Changing a minibinder against cystatin-B from Fasciolidae

The target is cystatin-B, a cysteine protease inhibitor, from flukes of the family Fasciolidae.

Target sequence: MLCGGTTDTRTPDAGEKTKLEKVLREQLESHIGHTPQTVEVIEICTQVVAGTNYFAKVKIGDEDYIHARVFEAMPCHGGGVKVHSVQKNKTAADSLKYF

Starting design: GREEKEEVKERLLREFVASGLSKEEAMREALRKLVREVERRMTERQRRENGRMLEAMARWFERQIRYNVAYMTQGQAENMLVIMVDELWKFLQ

Modelled complex:
């Protein structure tokens, strides 16, 4: 059985927003094929597993959104944070979902 | 061993479900109990070798409780408790 679904969608806490935007600025270009104009995490939902998966609605320009999956490993697994995958061509209105 | 881990897991799940506290408060209490159970069973060598990582893991789980548990269903919260037991019990192995 796959892991359960995500939490309800929420606004990230300031620390979460800083953490996620930092790794997204560093790593998004390889996933979307260009340097984003902006990187702003609008909302997230999460899934706790052997770390935490974040599913984030991210504004990357005027009327330009993506959904990003970011994994944060537990300390015992190194504690690293990485962009796992993205879904391009989203709108502000598209709801976050597990992917 | 494995039997003892499963007994602790079952007890903590039972207490979590029956607590009457909010999911966040109940999970925080479960984490506190779990850390106590693990620390009580650690040898001196295990404490020396694993103590800092146990503390880091406990702090990491406390953050997940603070940020995520209120947004979980009951089933998701119970699954998180199972994960906490499985991960922290590894310090005794």

The starting design is a helical minibinder of 93 residues with no reliable placement on the target, so its contacts cannot yet be assigned. All structures and binding changes here are computed, and none is confirmed by measurement. Each trial is built on and compared with the working design, meaning the best so far. Changes are always in the binder.

Trial 1. The change is W to Y at position 60, in helix 3, where the tryptophan has no assignable partner. Predicted affinity comes out flat. The smaller ring and its hydroxyl leave the placement just as uncertain, and the starting design remains the working design.

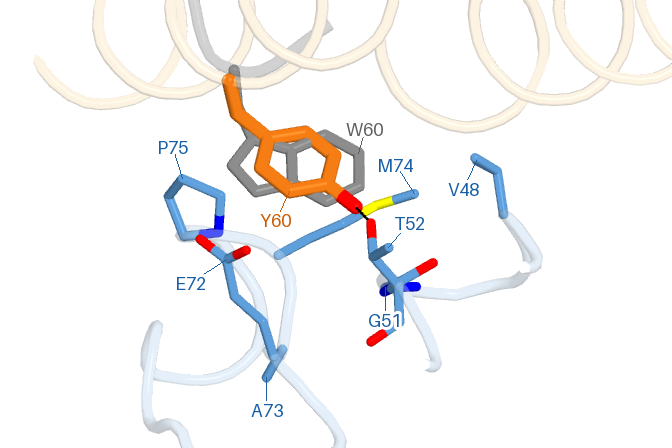
W to Y at position 60 near target G51, T52, E72 and M74, with the old side chain gray, the new one orange and target residues blue. The close-ups each come from a single predicted structure, whose polar contacts are dashed; only those that persist from model to model count as bonds in the text.

Trial 2. Next is A to M at position 56, also in helix 3 and without known contacts. Introduced into this binder, it has essentially no predicted effect on binding. The longer, greasier side chain does not settle the complex, so A56 stays.

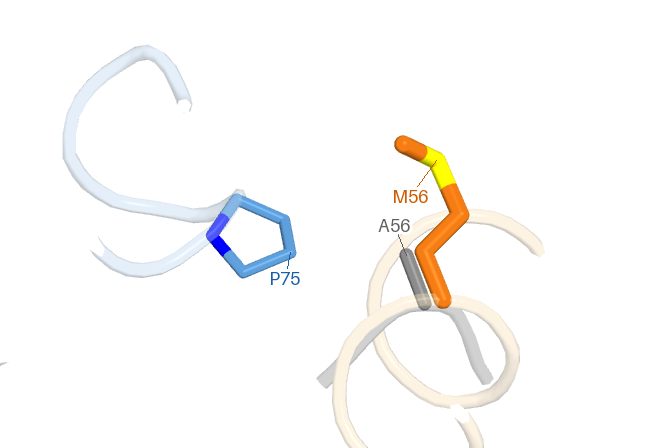
A to M at position 56, with target P75.

Trial 3. This one is Y to W at position 71, in the loop between helices 3 and 4, where the tyrosine's contacts are undetermined. In a word, the prediction is neutral. W71 does lie against target T7, D8 and R10, suggesting that this stretch can accommodate a broad ring, but with no overall gain the change is not kept.

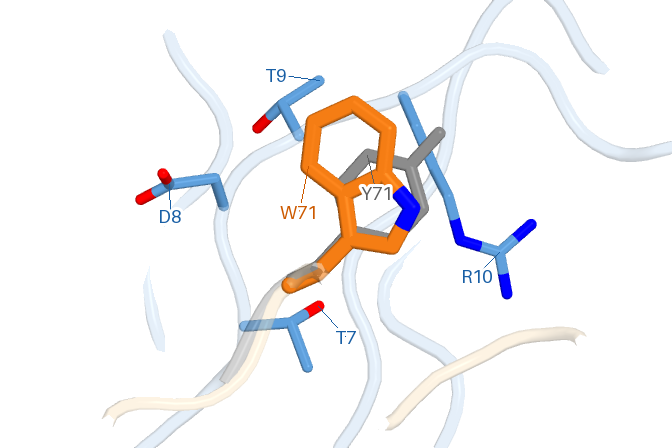
Y to W at position 71, with target T7, D8, T9 and R10.

Trial 4. The change is M to A at position 53, a helix 3 residue with no established partner. The computed verdict is a loss. The binder still has no dependable placement, so I can only guess that trimming methionine to a methyl group removes useful nonpolar surface. M53 stays.

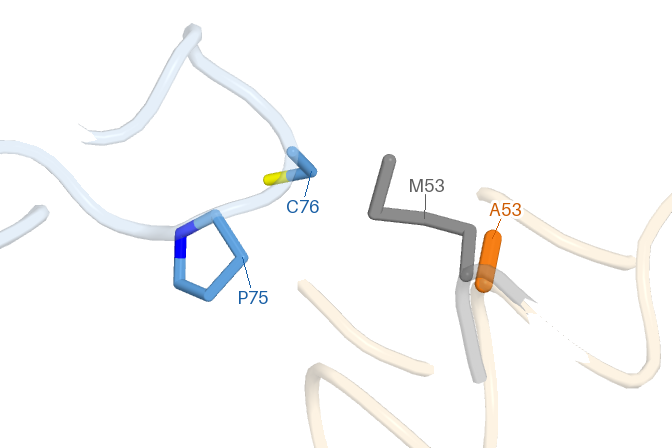
M to A at position 53, with target P75 and C76.

Trial 5. Here it is W to F at position 60, whose contacts remain unknown. The binder's predicted hold on the target loosens, and the docking stays uncertain. Tyrosine is tolerated here and, like tryptophan, can donate a hydrogen bond, which phenylalanine cannot. That may be the difference. W60 stays.

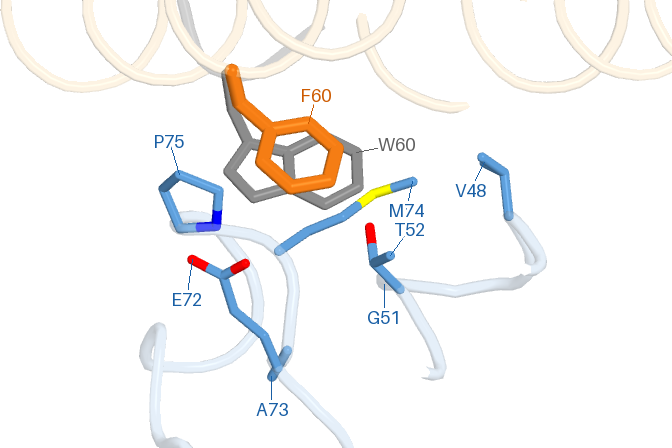
W to F at position 60, with target G51, T52, E72 and M74.

Trial 6. The change is M to E at position 80, in helix 4, with no trustworthy contacts for the methionine. With it applied, binding is expected to be reduced. No clear binding geometry emerges, though a charge would be costly if this spot needs to be buried. The change is dropped.

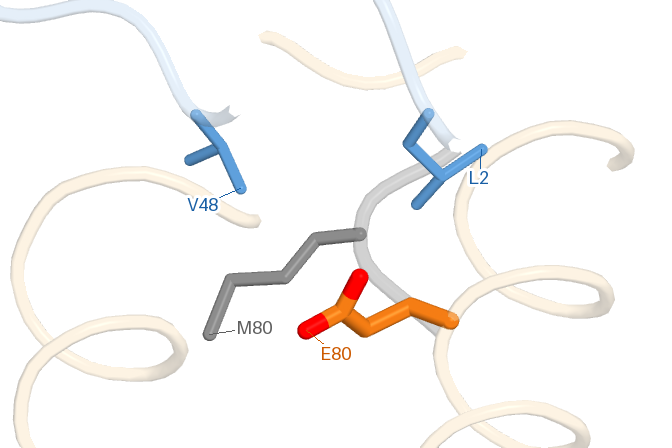
M to E at position 80, with target L2 and V48.

Trial 7. Next is M to W at position 57, another helix 3 residue without assigned partners. Predicted affinity goes down. The complex remains poorly defined, so it is only an inference that a rigid double ring fits less easily than flexible methionine. M57 stays.

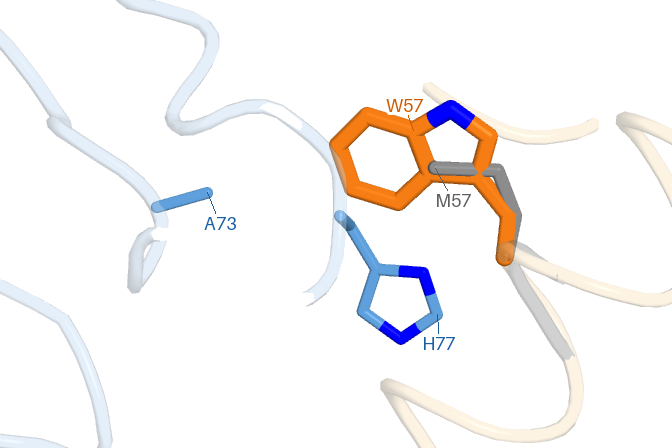
M to W at position 57, with the old binder laid onto the new pose and target A73 and H77 drawn.

Trial 8. Two changes go in together, Y to Q at position 67 in helix 3 and Y to K at position 71 in the loop. Neither tyrosine has a settled partner. The pair leaves modelled binding about where it is and the placement unresolved. Their separate effects cannot be read, and neither is kept.

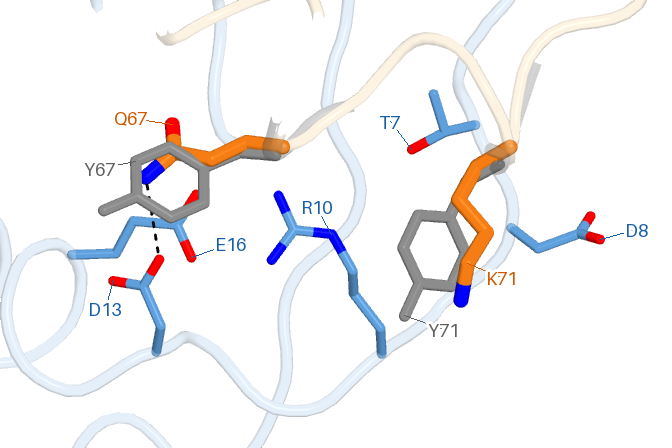
Y to Q at position 67 and Y to K at position 71, with target T7, D8, R10, D13 and E16.

Trial 9. The change is Q to M at position 64, in helix 3, where the glutamine has no defined contacts. My one-word summary of the prediction is better. The binder now takes a credible position, with M64 resting against T52 on a target strand. Methionine probably covers the threonine's methyl group without the cost of burying a polar amide. This becomes the working design.

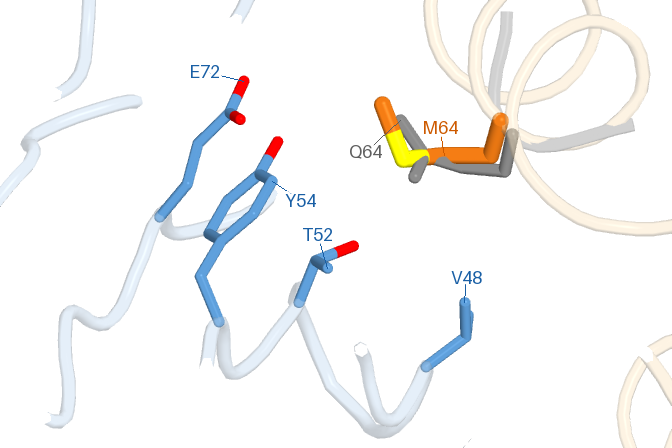
Q to M at position 64, with target V48, T52, Y54 and E72.

Trial 10. This one is M to L at position 53. In the working design, M53 leans on P75 and C76 in a target loop. The computed verdict is neutral. Leucine keeps both contacts, and given the loss with alanine, the site seems to want a reasonably large hydrophobic side chain more than methionine specifically. M53 is retained.

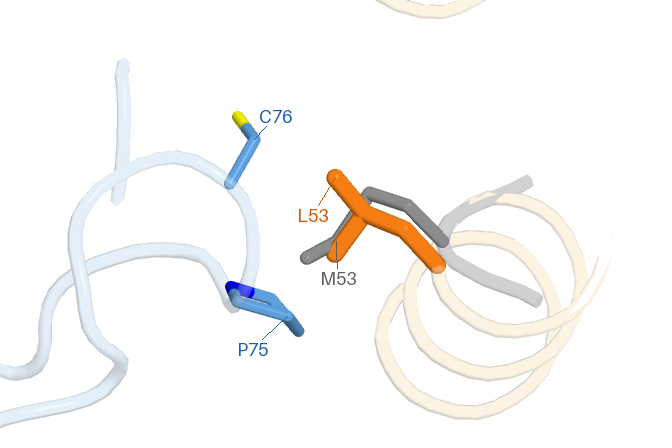
M to L at position 53, with target P75 and C76.

Trial 11. The change is Y to M at position 71. The tyrosine lies against target T7 and R10, and its backbone hydrogen-bonds to the backbone of D8. The modelled hold on the target weakens. M71 keeps only the T7 contact, and binder A56 also comes away from target P75. A flat ring probably helps hold this loop in register, something the lysine in trial 8 could hardly reveal in a binder that was not yet seated. Y71 stays.

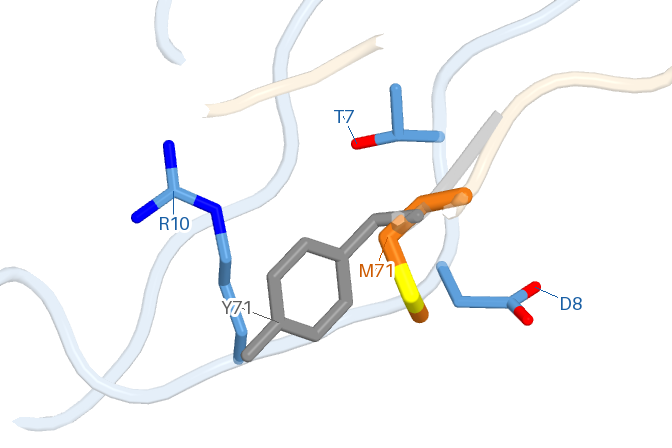
Y to M at position 71, with target T7, D8 and R10.

Trial 12. The changes are N to F at position 68, in helix 3, and Y to V at position 71. N68 hydrogen-bonds to target R10 and T46, while Y71 meets T7, D8 and R10. With both applied, binding is predicted to be greatly reduced, and the binder loses its defined placement. Phenylalanine cannot replace the amide's hydrogen bonds, and valine lacks the ring's reach. Either or both could be responsible, and both are dropped.

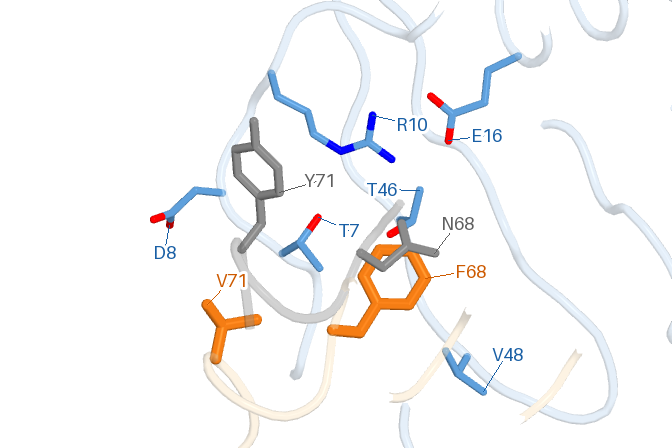
N to F at position 68 and Y to V at position 71, with target T7, D8, R10 and T46.

Trial 13. The changes are A to F at position 56 and Q to S at position 76. A56 touches target P75, and Q76, in helix 4, hydrogen-bonds to the backbone of target T6. Predicted affinity falls sharply, and the docking becomes unreliable. A rigid ring may crowd P75 in a way flexible methionine need not, or serine may be too short to reach T6. The pair does not separate these explanations, and neither change is kept.

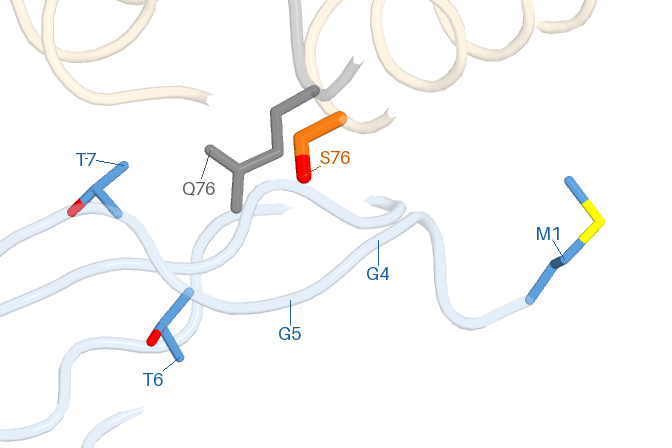
Q to S at position 76, with target G4, G5, T6 and T7.

Trial 14. Next is Y to I at position 67. Y67 rests against target D13 and E16, with its backbone hydrogen-bonded to R10. Introducing isoleucine is predicted to impair binding, and the complex is no longer well defined. A purely nonpolar, branched side chain is probably a poor neighbour for two carboxylates. The working design is unchanged.

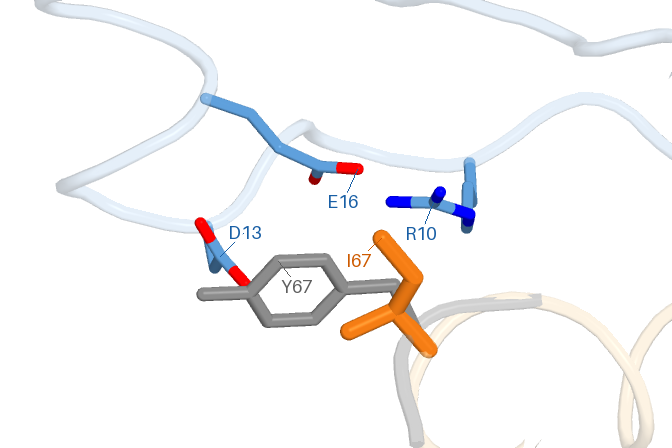
Y to I at position 67, with target R10, D13 and E16.

Trial 15. The change is M to W at position 80, where the methionine only grazes target V48. The prediction, put briefly, is much worse, and the binder no longer docks convincingly. A light contact need not mean spare room. Since glutamate also loses here, the position seems to need something nonpolar and moderate in size. M80 stays.

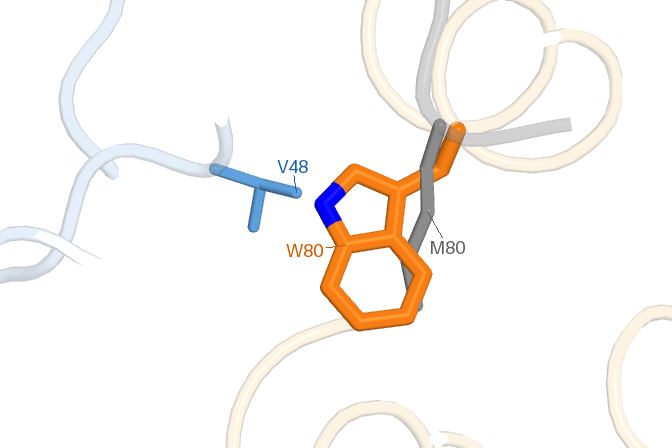
M to W at position 80, with target V48.

Trial 16. This one is M to Y at position 57. M57 nestles against target M74, P75 and C76. The computed verdict is a large loss, with no dependable placement left. Both aromatics tried here do worse than methionine, which suggests that this loop needs a side chain able to bend around it. M57 stays.

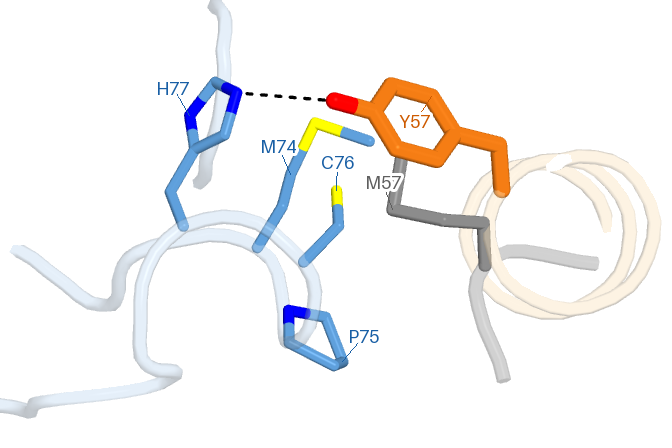
M to Y at position 57, with target M74, P75, C76 and H77.

Trial 17. The change is Y to N at position 67, where the ring lies against target D13 and E16 and the backbone bonds to R10. The predicted hold on the target tightens greatly. N67 gives up D13 but keeps the R10 bond and the E16 contact, and it adds a hydrogen bond to E16. A short amide appears to put a donor right by that carboxylate, which isoleucine cannot do. The longer glutamine was tried only alongside another change in the unseated binder, so it is no clean comparison. This becomes the working design.

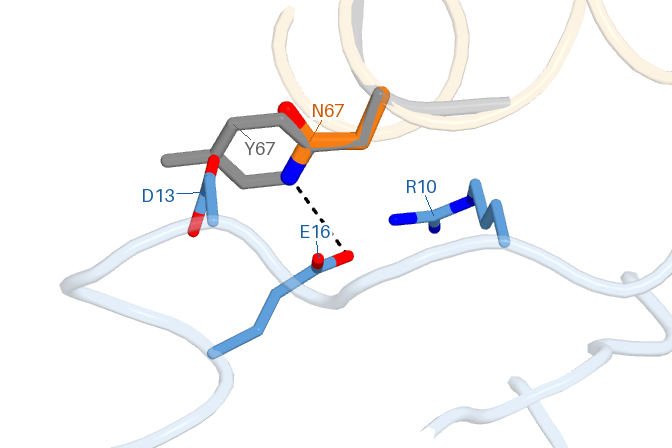
Y to N at position 67, with target R10, D13 and E16.

Trial 18. The changes are W to Y at position 60 and N to R at position 79, in helix 4. W60 lies against target G51, M74 and P75 and hydrogen-bonds to E72, while N79 just brushes C3. With both applied, binding is expected to be enhanced. Y60 keeps the packing and trades the E72 bond for hydrogen bonds to T52 and the backbone of G51. R79 lies along C3 and bonds to its backbone, probably thanks to its longer reach. Y60 alone was neutral in trial 1, but in a different background, so neither change can claim the credit. Both enter the working design.

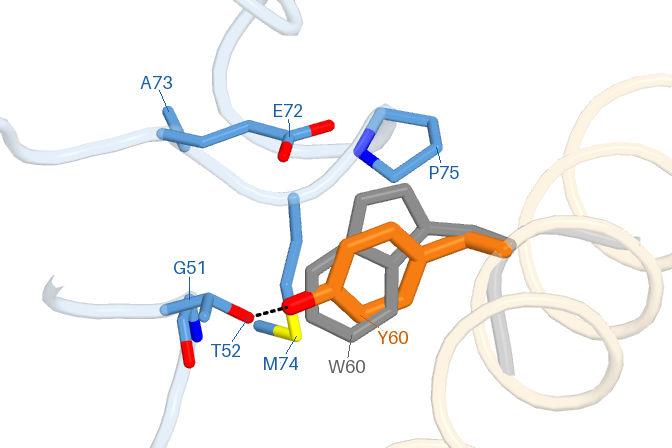
W to Y at position 60, with target G51, T52, E72, M74 and P75.

Trial 19. The change is M to W at position 84, a helix 4 residue with no consistent target contact. Predicted affinity drops. W84 skims target M74, binder F61 gains contact with M74, and binder N67 and E87 gain hydrogen bonds to target D13 and H77 respectively. Meanwhile, Y60 stops resting on G51. The added bulk may shift the fit, but the contacts do not really explain the loss. M84 stays.

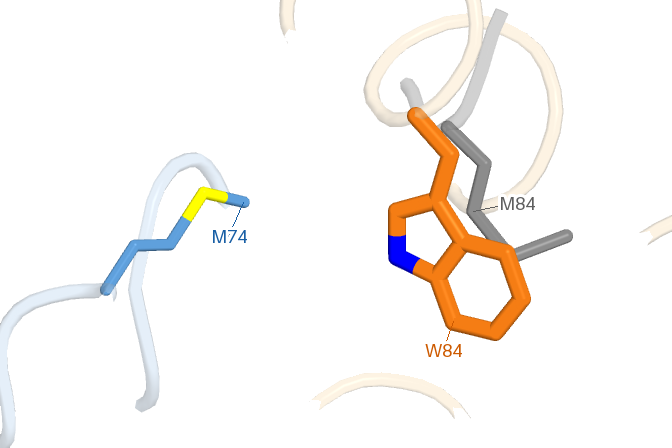
M to W at position 84, with target M74.

The best design overall comes from trial 18. It carries W to Y at position 60, Q to M at position 64, Y to N at position 67 and N to R at position 79. It is predicted to bind far better than the start, with a confidently modelled interface.

Final design: GREEKEEVKERLLREFVASGLSKEEAMREALRKLVREVERRMTERQRRENGRMLEAMARYFERMIRNNVAYMTQGQAERMLVIMVDELWKFLQ

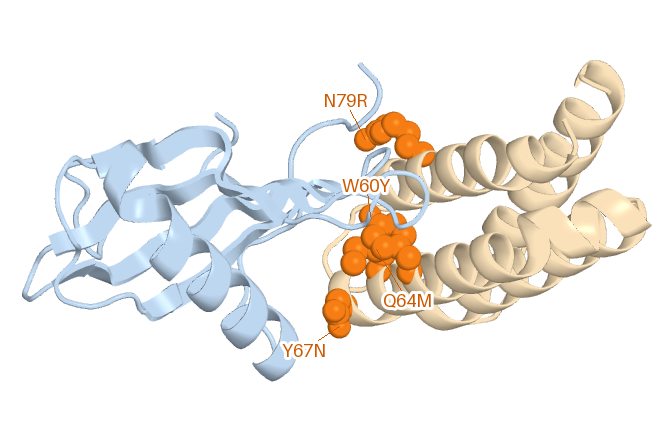
The final complex, with the target pale blue, the binder pale orange and the side chains that differ from the start shown as orange spheres.

So what does this target want? Over its M74, P75 and C76 loop, the predictions favor compact or flexible nonpolar residues on binder helix 3: methionine or leucine at 53, alanine at 56 and methionine at 57. Around target G51 and T52, they favor a hydrogen-bonding aromatic at 60 and methionine at 64. At the target's charged R10 and E16, they favor short amides at 67 and 68, though the evidence for N68 comes from its contacts and a paired change. An aromatic at 71 suits the target's T7 to R10 stretch.

On helix 4, the favored design uses long polar side chains, Q76 and R79, to reach the target backbone at T6 and C3, and M80 to cover V48. Untested contacts complete the modelled interface. Binder M72, I83 and E87 meet target V48, V49 and M74 respectively, and binder R63 forms a salt bridge with target E72 while sitting near the like-charged K19.

The predictions argue against alanine at 53, aromatics at 57, phenylalanine at 60, isoleucine at 67, methionine at 71, glutamate at 80 and tryptophan at 80 or 84. Above all, they favor matching each side chain's size and polarity to its patch, since extra bulk or extra contacts alone do not reliably improve modelled binding.